Engineer: The target is molybdopterin converting factor, subunit 2, from Cutibacterium.

Target sequence: MQIHTEITSSPLNLTAIRQWVGDPAAGAVVTFEGVVRDHDHGVGVTGITYSAHPSATDTLARVVAHFAECEGIRAIAVEHRVGQLIVGDVALALAVAGEHRREAFTCAMEIIDAVKAEVPIWKQQFLLEGGYEWGGLP

Starting nanobody, numbered sequentially: EVQLVESGGGLVQPGGSLRLSCTASGMTLGNNWLGWYRQAPGNQRELAATISSLGYIYYADSVKGRFTISRDKNTVYLQMNSLKPEDTAVYYCHLFIFRGGESAEEYWGQGTQVTVSS

The two are predicted to dock like this:
Amino acid sequence: MQIHTEITSSPLNLTAIRQWVGDPAAGAVVTFEGVVRDHDHGVGVTGITYSAHPSATDTLARVVAHFAECEGIRAIAVEHRVGQLIVGDVALALAVAGEHRREAFTCAMEIIDAVKAEVPIWKQQFLLEGGYEWGGLP
Amino acid sequence: EVQLVESGGGLVQPGGSLRLSCTASGMTLGNNWLGWYRQAPGNQRELAATISSLGYIYYADSVKGRFTISRDKNTVYLQMNSLKPEDTAVYYCHLFIFRGGESAEEYWGQGTQVTVSS
């Protein structure tokens, strides 16, 4: 199984990520985009800063490596963007190539859940009225 | 309120050993990293070692093989062996609480001095 993970401050290239997981034996490819929305918690949002703990790159690789044993999965690519993003930017991009659709969707959903729960990347949002909401503040 | 209680700093000769400990209290802790940053005079504070509640461990390259971090619930230990003069710094206990990508909190201890000199 081929696995690619990266945390980058550069814009994510979904076409490249999709192509990277290409495999002649894969009958299904599942992709996912986590996109910055124009509101959160009912409040207008103009941008987000994603921050990463120093261990985040290693942690992402280890979290995704757990899925190397998924039956019927040929390739996994996961990239997360950090830094300042605006509405419509892609913060998280994933592609999973599987032999059939069921394992590809199942693996993709489980990876997304594990990344969100275990990889220490968090967001700070800039509110529409020029304020911001900071995760981790009391 | 979260409190971090550090201990174990001191003066040691090159090649010596010290063991730091830090206990986090004051709230129910979710997924978190507990460990140490250090700051030498005139330098930026840098992460030395940290361990998550899920068992993920990180070491800076400068301490790999010499420092060992371990954890029992909300107490973390840093065994520092083969100490060098460049390890001289204030070591700050650091708690990072991660809530699934939506928020994070961080807390700092008061710091404990480690001095390595002959």
């Amino acid at each position: 199984m081929q696995i690619h993970t990266e945390i980058t401050s550069s814009p994510l290239n979904l076409t490249a990520i999709r192509q990277w997981v290409g495999d002649p034996a894969a009958g299904a490819v599942v992709t996912f985009e986590g996109v910055v929305r124009d509101h959160d918690h009912g409040v207008g949002v103009t941008g987000i800063t994603y921050s990463a703990h120093p261990s985040a790159t290693d942690t992402l690789a280890r979290v995704v490596a757990h899925f190397a044993e998924c039956e019927g999965i040929r390739a996994i690519a996961v990239e997360h963007r950090v830094g300042q993003l605006i509405v419509g930017d892609v913060a998280l991009a994933l592609a999973v190539a599987g032999e059939h659709r069921r394992e590809a969707f199942t693996c993709a959903m489980e990876i997304i859940d594990a990344v969100k729960a275990e990889v220490p990347i968090w967001k700070q949002q800039f509110l529409l009225e020029g304020g911001y909401e900071w995760g981790g503040l009391p | 309120e979260v409190q971090l209680v550090e201990s174990g700093g001191g003066l040691v000769q090159p090649g010596g050993s010290l063991r730091l400990s830090c206990t986090a209290s004051g709230m129910t802790l979710g997924n978190n990293w507990l460990g140490w940053y250090r700051q030498a005079p005139g330098n930026q504070r840098e992460l030395a070692a940290t361990i998550s509640s899920l068992g993920y461990i990180y070491y800076a390259d400068s301490v790999k093989g010499r420092f060992t971090i371990s954890r029992d619930k909300n107490t973390v230990y840093l065994q520092m062996n083969s100490l060098k003069p460049e390890d001289t710094a204030v070591y700050y206990c650091h708690l990072f609480i991660f809530r699934g990508g939506e928020s994070a909190e961080e807390y700092w201890g008061q710091g404990t001095q480690v001095t390595v000199s002959s």

Analyst: All structures and binding effects here are computed and would need experimental confirmation.

Engineer: If the binder carries W to F at position 33 and I to T at position 57, is binding predicted to strengthen?

Analyst: No, it stays about the same, so the starting design remains the reference. In CDR1, W33 packs against target H53 and P120 and hydrogen-bonds to S55. F33 keeps P120 and reaches T59, but its ring cannot form that bond. In CDR2, T57 gains a backbone hydrogen bond to target R62, possibly compensating.

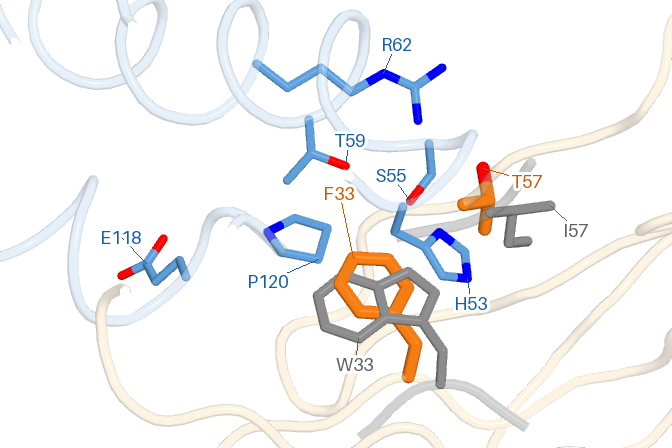
W to F at position 33 and I to T at position 57 near target S55, R62 and P120, with old side chains gray, new ones orange and target residues blue. These views use one predicted model apiece and draw its polar contacts as dashes; the discussion ignores those that don't recur across predictions.

Engineer: With T to Y at position 50 and F to N at position 98, is the candidate predicted to bind less well?

Analyst: Yes, less well, and it cannot be placed reliably. Binder T50 only grazes target H53, while F98 in CDR3 covers target A117, V119, P120 and I121. Polar asparagine may suit that hydrophobic patch poorly, or tyrosine may crowd the interface.

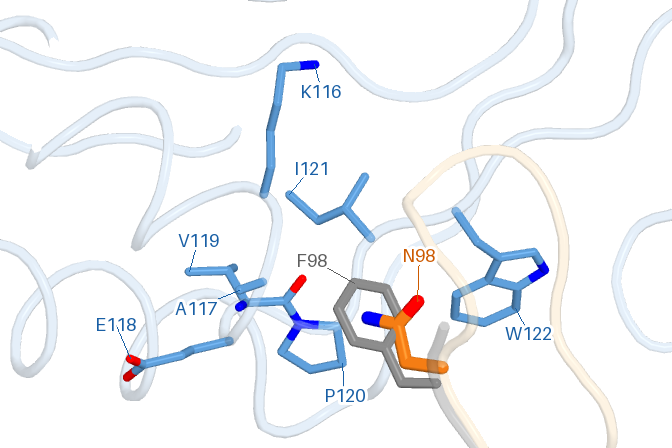
F to N at position 98, laid onto the reference pose near target A117, V119, P120 and I121.

Engineer: Do L to F at position 54 and S to Y at position 103 cost any predicted binding?

Analyst: Yes, binding is lost, again without a trustworthy pose. Binder L54 rests against target E118, and S103 skims target W122, G135 and G136. Either aromatic replacement might be too bulky.

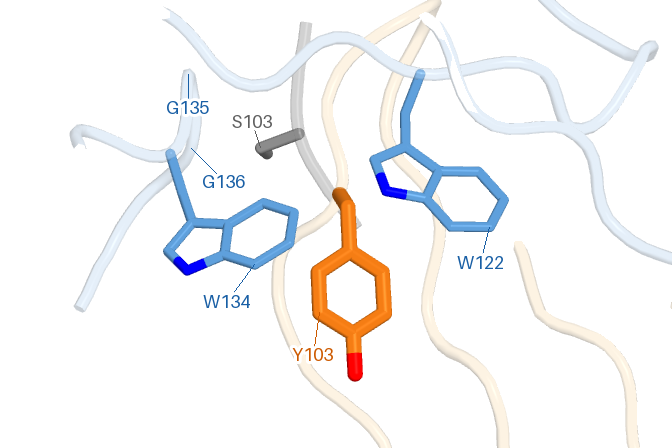
S to Y at position 103 near target W122, G135 and G136.

Engineer: Claim: F to L at position 96 with E to W at position 106 makes a better predicted binder. Agree?

Analyst: Agree, and it becomes the reference. Binder L96 keeps target H53 and W122 but releases P120. E106 has no stable contact, whereas W106 lies against target W122, W134 and G136, plausibly burying aromatic surface. Backbone hydrogen bonds also appear from binder I57 to target R62 and binder G101 to target K116. Neither substitution can take sole credit.

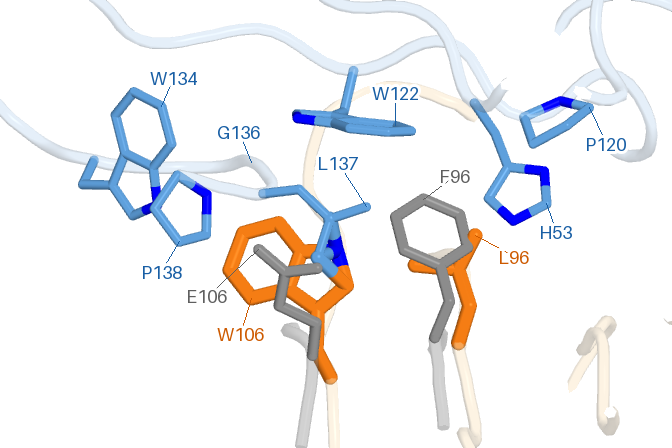
F to L at position 96 and E to W at position 106 near target H53, W122 and W134.

Engineer: Would I to N at position 57 and H to W at position 94 strengthen modelled binding?

Analyst: Yes, and both carry forward. Binder N57 keeps the backbone bond to target R62 and adds a hydrogen bond that isoleucine's side chain cannot offer. H94 merely brushes target L137, while the larger W94 packs against target H53. Either could help.

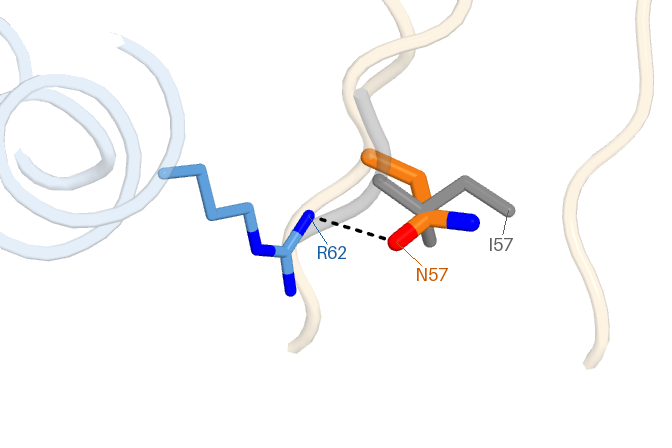
I to N at position 57 beside target R62.

Engineer: Is E to D at position 102 with A to V at position 104 expected to bind less well?

Analyst: No, far better, making it the reference. Binder E102 has a salt bridge and a backbone hydrogen bond with target K123. The shorter D102 keeps the backbone bond, bridges to K116 instead, hydrogen-bonds to target Y50 and packs against Y50 and K123. V104 touches target W122 as alanine does, perhaps more snugly. Binder W33 also gains a bond to target E118's backbone. The aspartate network is a plausible cause, though not isolated.

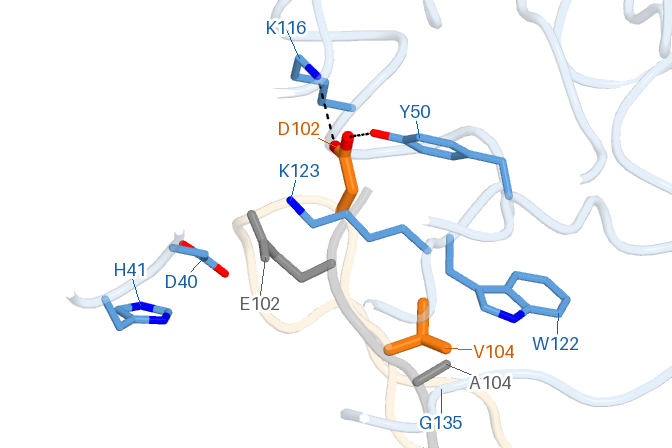
E to D at position 102 and A to V at position 104 near target Y50, K116, W122 and K123.

Engineer: Does L to S at position 29 cost anything in predicted binding?

Analyst: No, it gains, and S29 joins the reference. Neither residue at this CDR1 position steadily touches the target. Binder W106 gains packing on target W134 while W33 loses its E118 bond, but the contacts don't clearly explain the improvement.

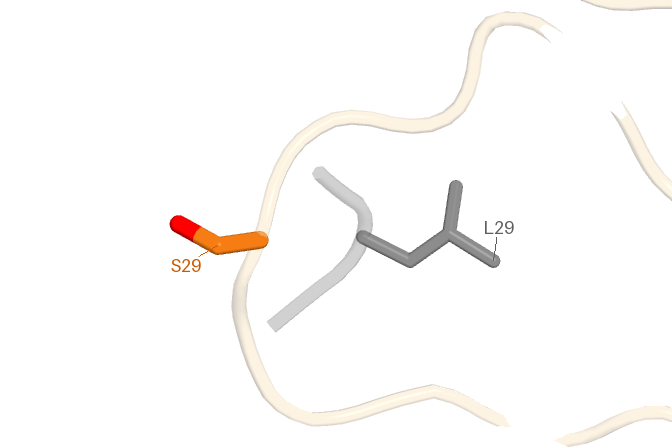
L to S at position 29, with no target residue close enough to draw.

Engineer: Claim: Y to H at position 56 with Y to W at position 58 improves predicted binding. Agree?

Analyst: Disagree; it binds worse. Binder Y56 lies along target helix residues R62, V63 and H66, hydrogen-bonding to H66 and E118. The smaller H56 keeps only the E118 bond and packs on T59. W58 retains tyrosine's contacts with target P54, S55 and D58 and adds a hydrogen bond to D58, while binder W106 loses target W134. Reduced helix coverage may outweigh the new bond.

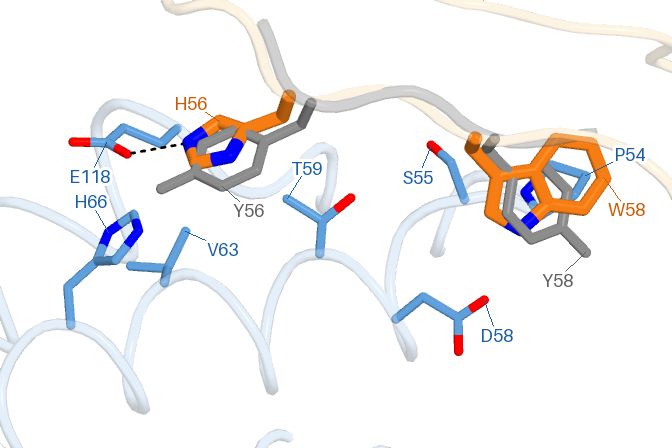
Y to H at position 56 and Y to W at position 58 near target D58, V63, H66 and E118.

Engineer: With N to Y at position 31 and W to M at position 106, does computed binding get stronger?

Analyst: No, it weakens greatly. Binder Y31 trades asparagine's bond to target A117's backbone for one to E118's, packing against both. Binder F98 loses those same residues, and Y56 loses its H66 bond. W106 spans target W122, W134, G135 and G136, but M106 reaches only W122, suggesting that surface favors a broad ring.

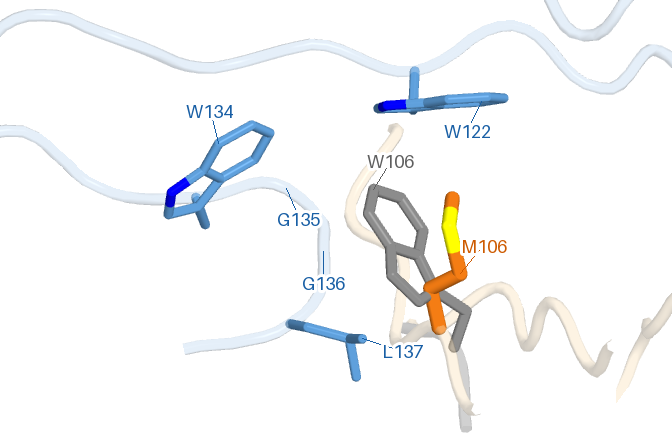
W to M at position 106 near target W122, W134, G135 and G136.

Engineer: Is N to R at position 57 with Y to M at position 58 predicted to bind less well?

Analyst: Yes, far less well. Binder R57 keeps the backbone bond, by now asparagine's only link to target R62, but brings a like charge near that arginine. M58 holds target P54 and S55 but loses D58. Repulsion and the missing ring could both contribute.

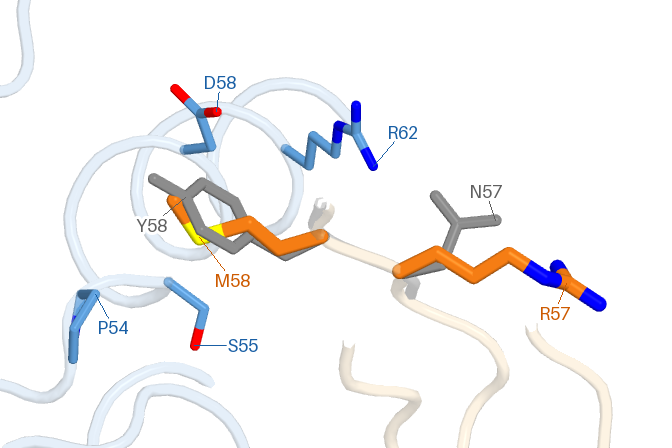
N to R at position 57 and Y to M at position 58 near target P54, D58 and R62.

Engineer: Does L to F at position 54, alone, cost predicted binding?

Analyst: Yes, a great deal. Binder F54 packs against target E118 as leucine does, yet binder W33 loses target S55 and W106 loses W134. The rigid ring may nudge the binder out of position.

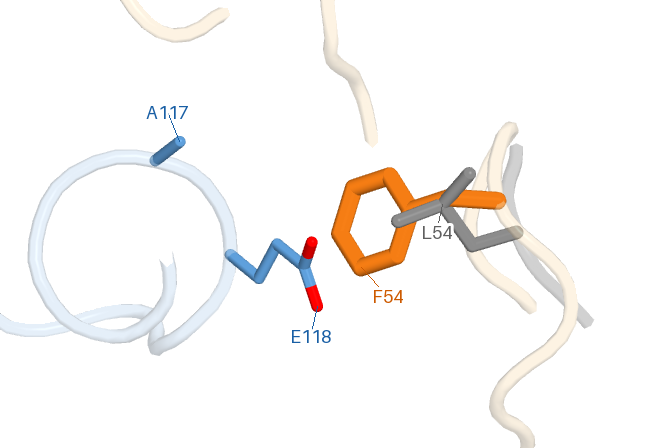
L to F at position 54 near target A117 and E118.

Engineer: Claim: N to I at position 57 with Y to W at position 58 is a better predicted binder. Agree?

Analyst: Disagree; it is worse. Binder I57 keeps the backbone bond to target R62, and W58 again hydrogen-bonds to D58. Binder Y56 gains packing on target E118, but W106 loses W134 and G136. An added hydrogen bond apparently cannot guarantee a better overall fit.

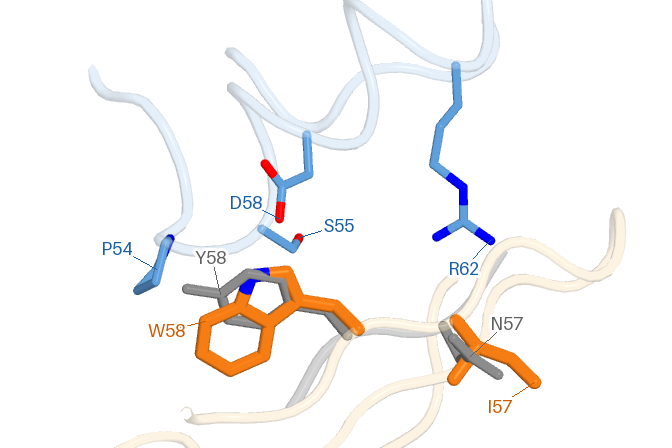
N to I at position 57 and Y to W at position 58 near target D58 and R62.

Engineer: Would L to M at position 54 and D to A at position 102 strengthen predicted binding?

Analyst: No, it weakens instead. Binder M54 still touches target E118. A102 keeps its backbone bond and packing with target K123 but forfeits Y50 and the K116 salt bridge, which likely matters. Binder W106 also loses target W134.

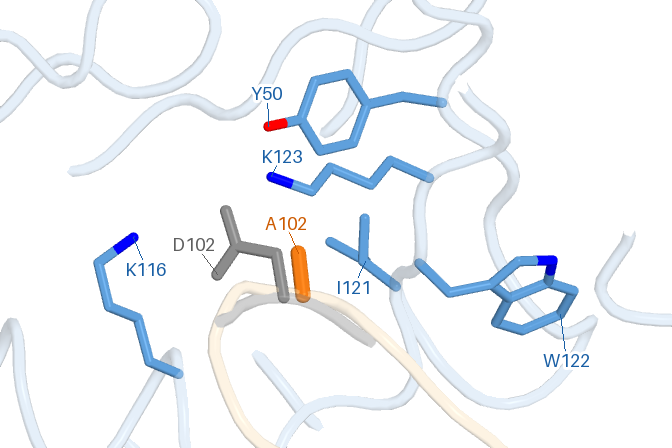
D to A at position 102 near target Y50, K116 and K123.

Engineer: Is L to F at position 54 with Y to R at position 56 expected to bind less well?

Analyst: Yes, much less well. Binder R56 forms a salt bridge with target E118 and keeps R62 and V63, but loses H66. F54 still touches E118, while binder W33 trades target S55 for a bond to E118's backbone. F54 is very costly alone, so we can only say arginine doesn't rescue it.

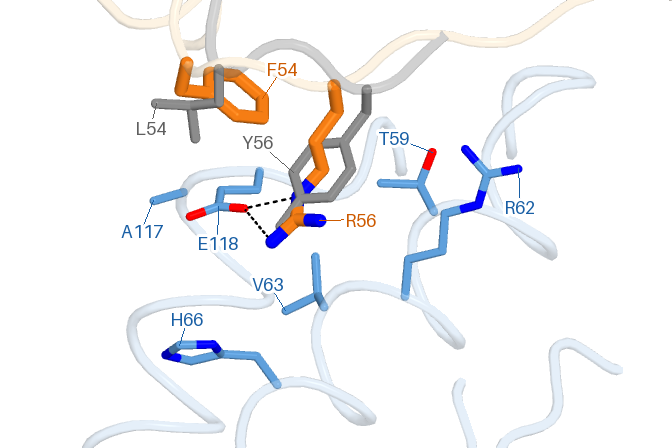
L to F at position 54 and Y to R at position 56 near target R62, H66 and E118.

Engineer: Do N to K at position 57 and D to N at position 102 cost modelled binding?

Analyst: Yes, binding is lost. Binder N102 keeps its packing on target Y50 and K123 and its backbone bond, but loses the Y50 hydrogen bond and K116 salt bridge. That suggests charge matters beyond shape, although K57, still backbone-bonded to target R62, may also repel that arginine.

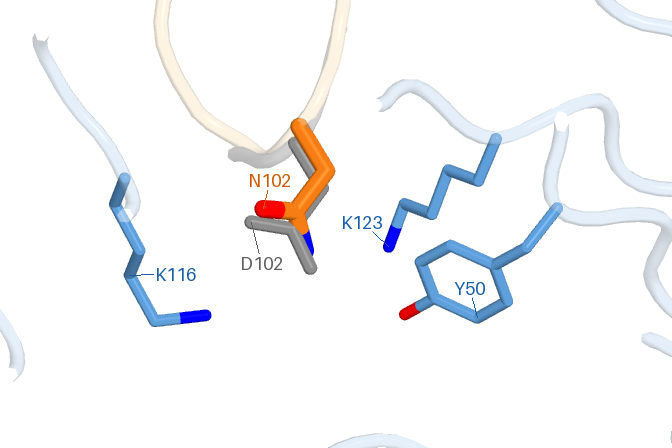
D to N at position 102 near target Y50, K116 and K123.

Engineer: Claim: F to I at position 98 with S to G at position 103 improves predicted binding. Agree?

Analyst: Disagree; it binds worse. Binder I98 keeps target A117 and E118 but misses V119 and P120, which phenylalanine covers. S103 has no lasting contact; G103 just grazes target W122 and G135 and may loosen CDR3. Binder W106 loses target W134 too.

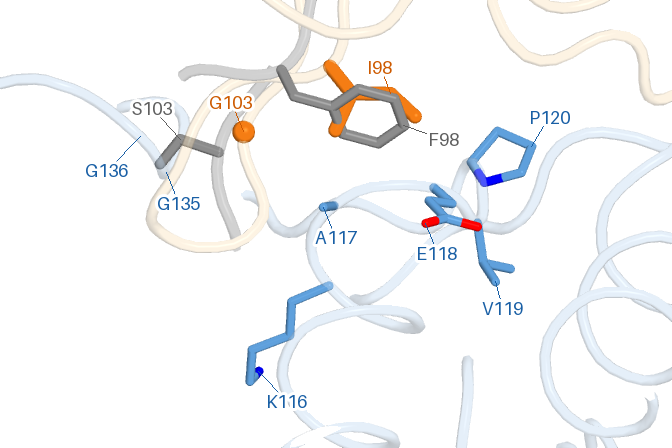
F to I at position 98 and S to G at position 103 near target V119, P120 and G135.

Engineer: Which design is best overall?

Analyst: The reference carrying S29, N57, W94, L96, D102, V104 and W106. Its modelled interface is confident, and it is predicted to bind far better than the starting design.

Final sequence: EVQLVESGGGLVQPGGSLRLSCTASGMTSGNNWLGWYRQAPGNQRELAATISSLGYNYYADSVKGRFTISRDKNTVYLQMNSLKPEDTAVYYCWLLIFRGGDSVEWYWGQGTQVTVSS

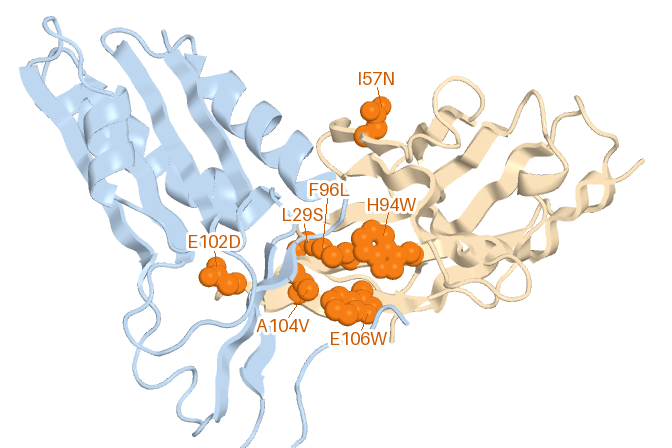
The final complex, target pale blue and binder pale orange, with side chains that differ from the start as orange spheres.

Engineer: What does this target want from a binder?

Analyst: In CDR3, the predictions favor tryptophan at 106 across target W122 through its neighbors W134 to G136, compact hydrophobics at 96 and 104 against W122, tryptophan at 94 by H53, and phenylalanine at 98 over A117 to P120. Aspartate at 102 suits target Y50, K116 and K123.

In CDR2, they favor leucine at 54 against target E118, tyrosines at 56 and 58 along the helix, and neutral asparagine at 57 beside R62. In CDR1, they favor serine at 29, for unclear reasons, while N31 and W33 hold target A117 and P120.

They argue most clearly against phenylalanine at 54. More tentatively, since those substitutions come in pairs, they disfavor positive charge at 57, losing the charge at 102, and shrinking or removing the rings at 56, 58, 98 and 106.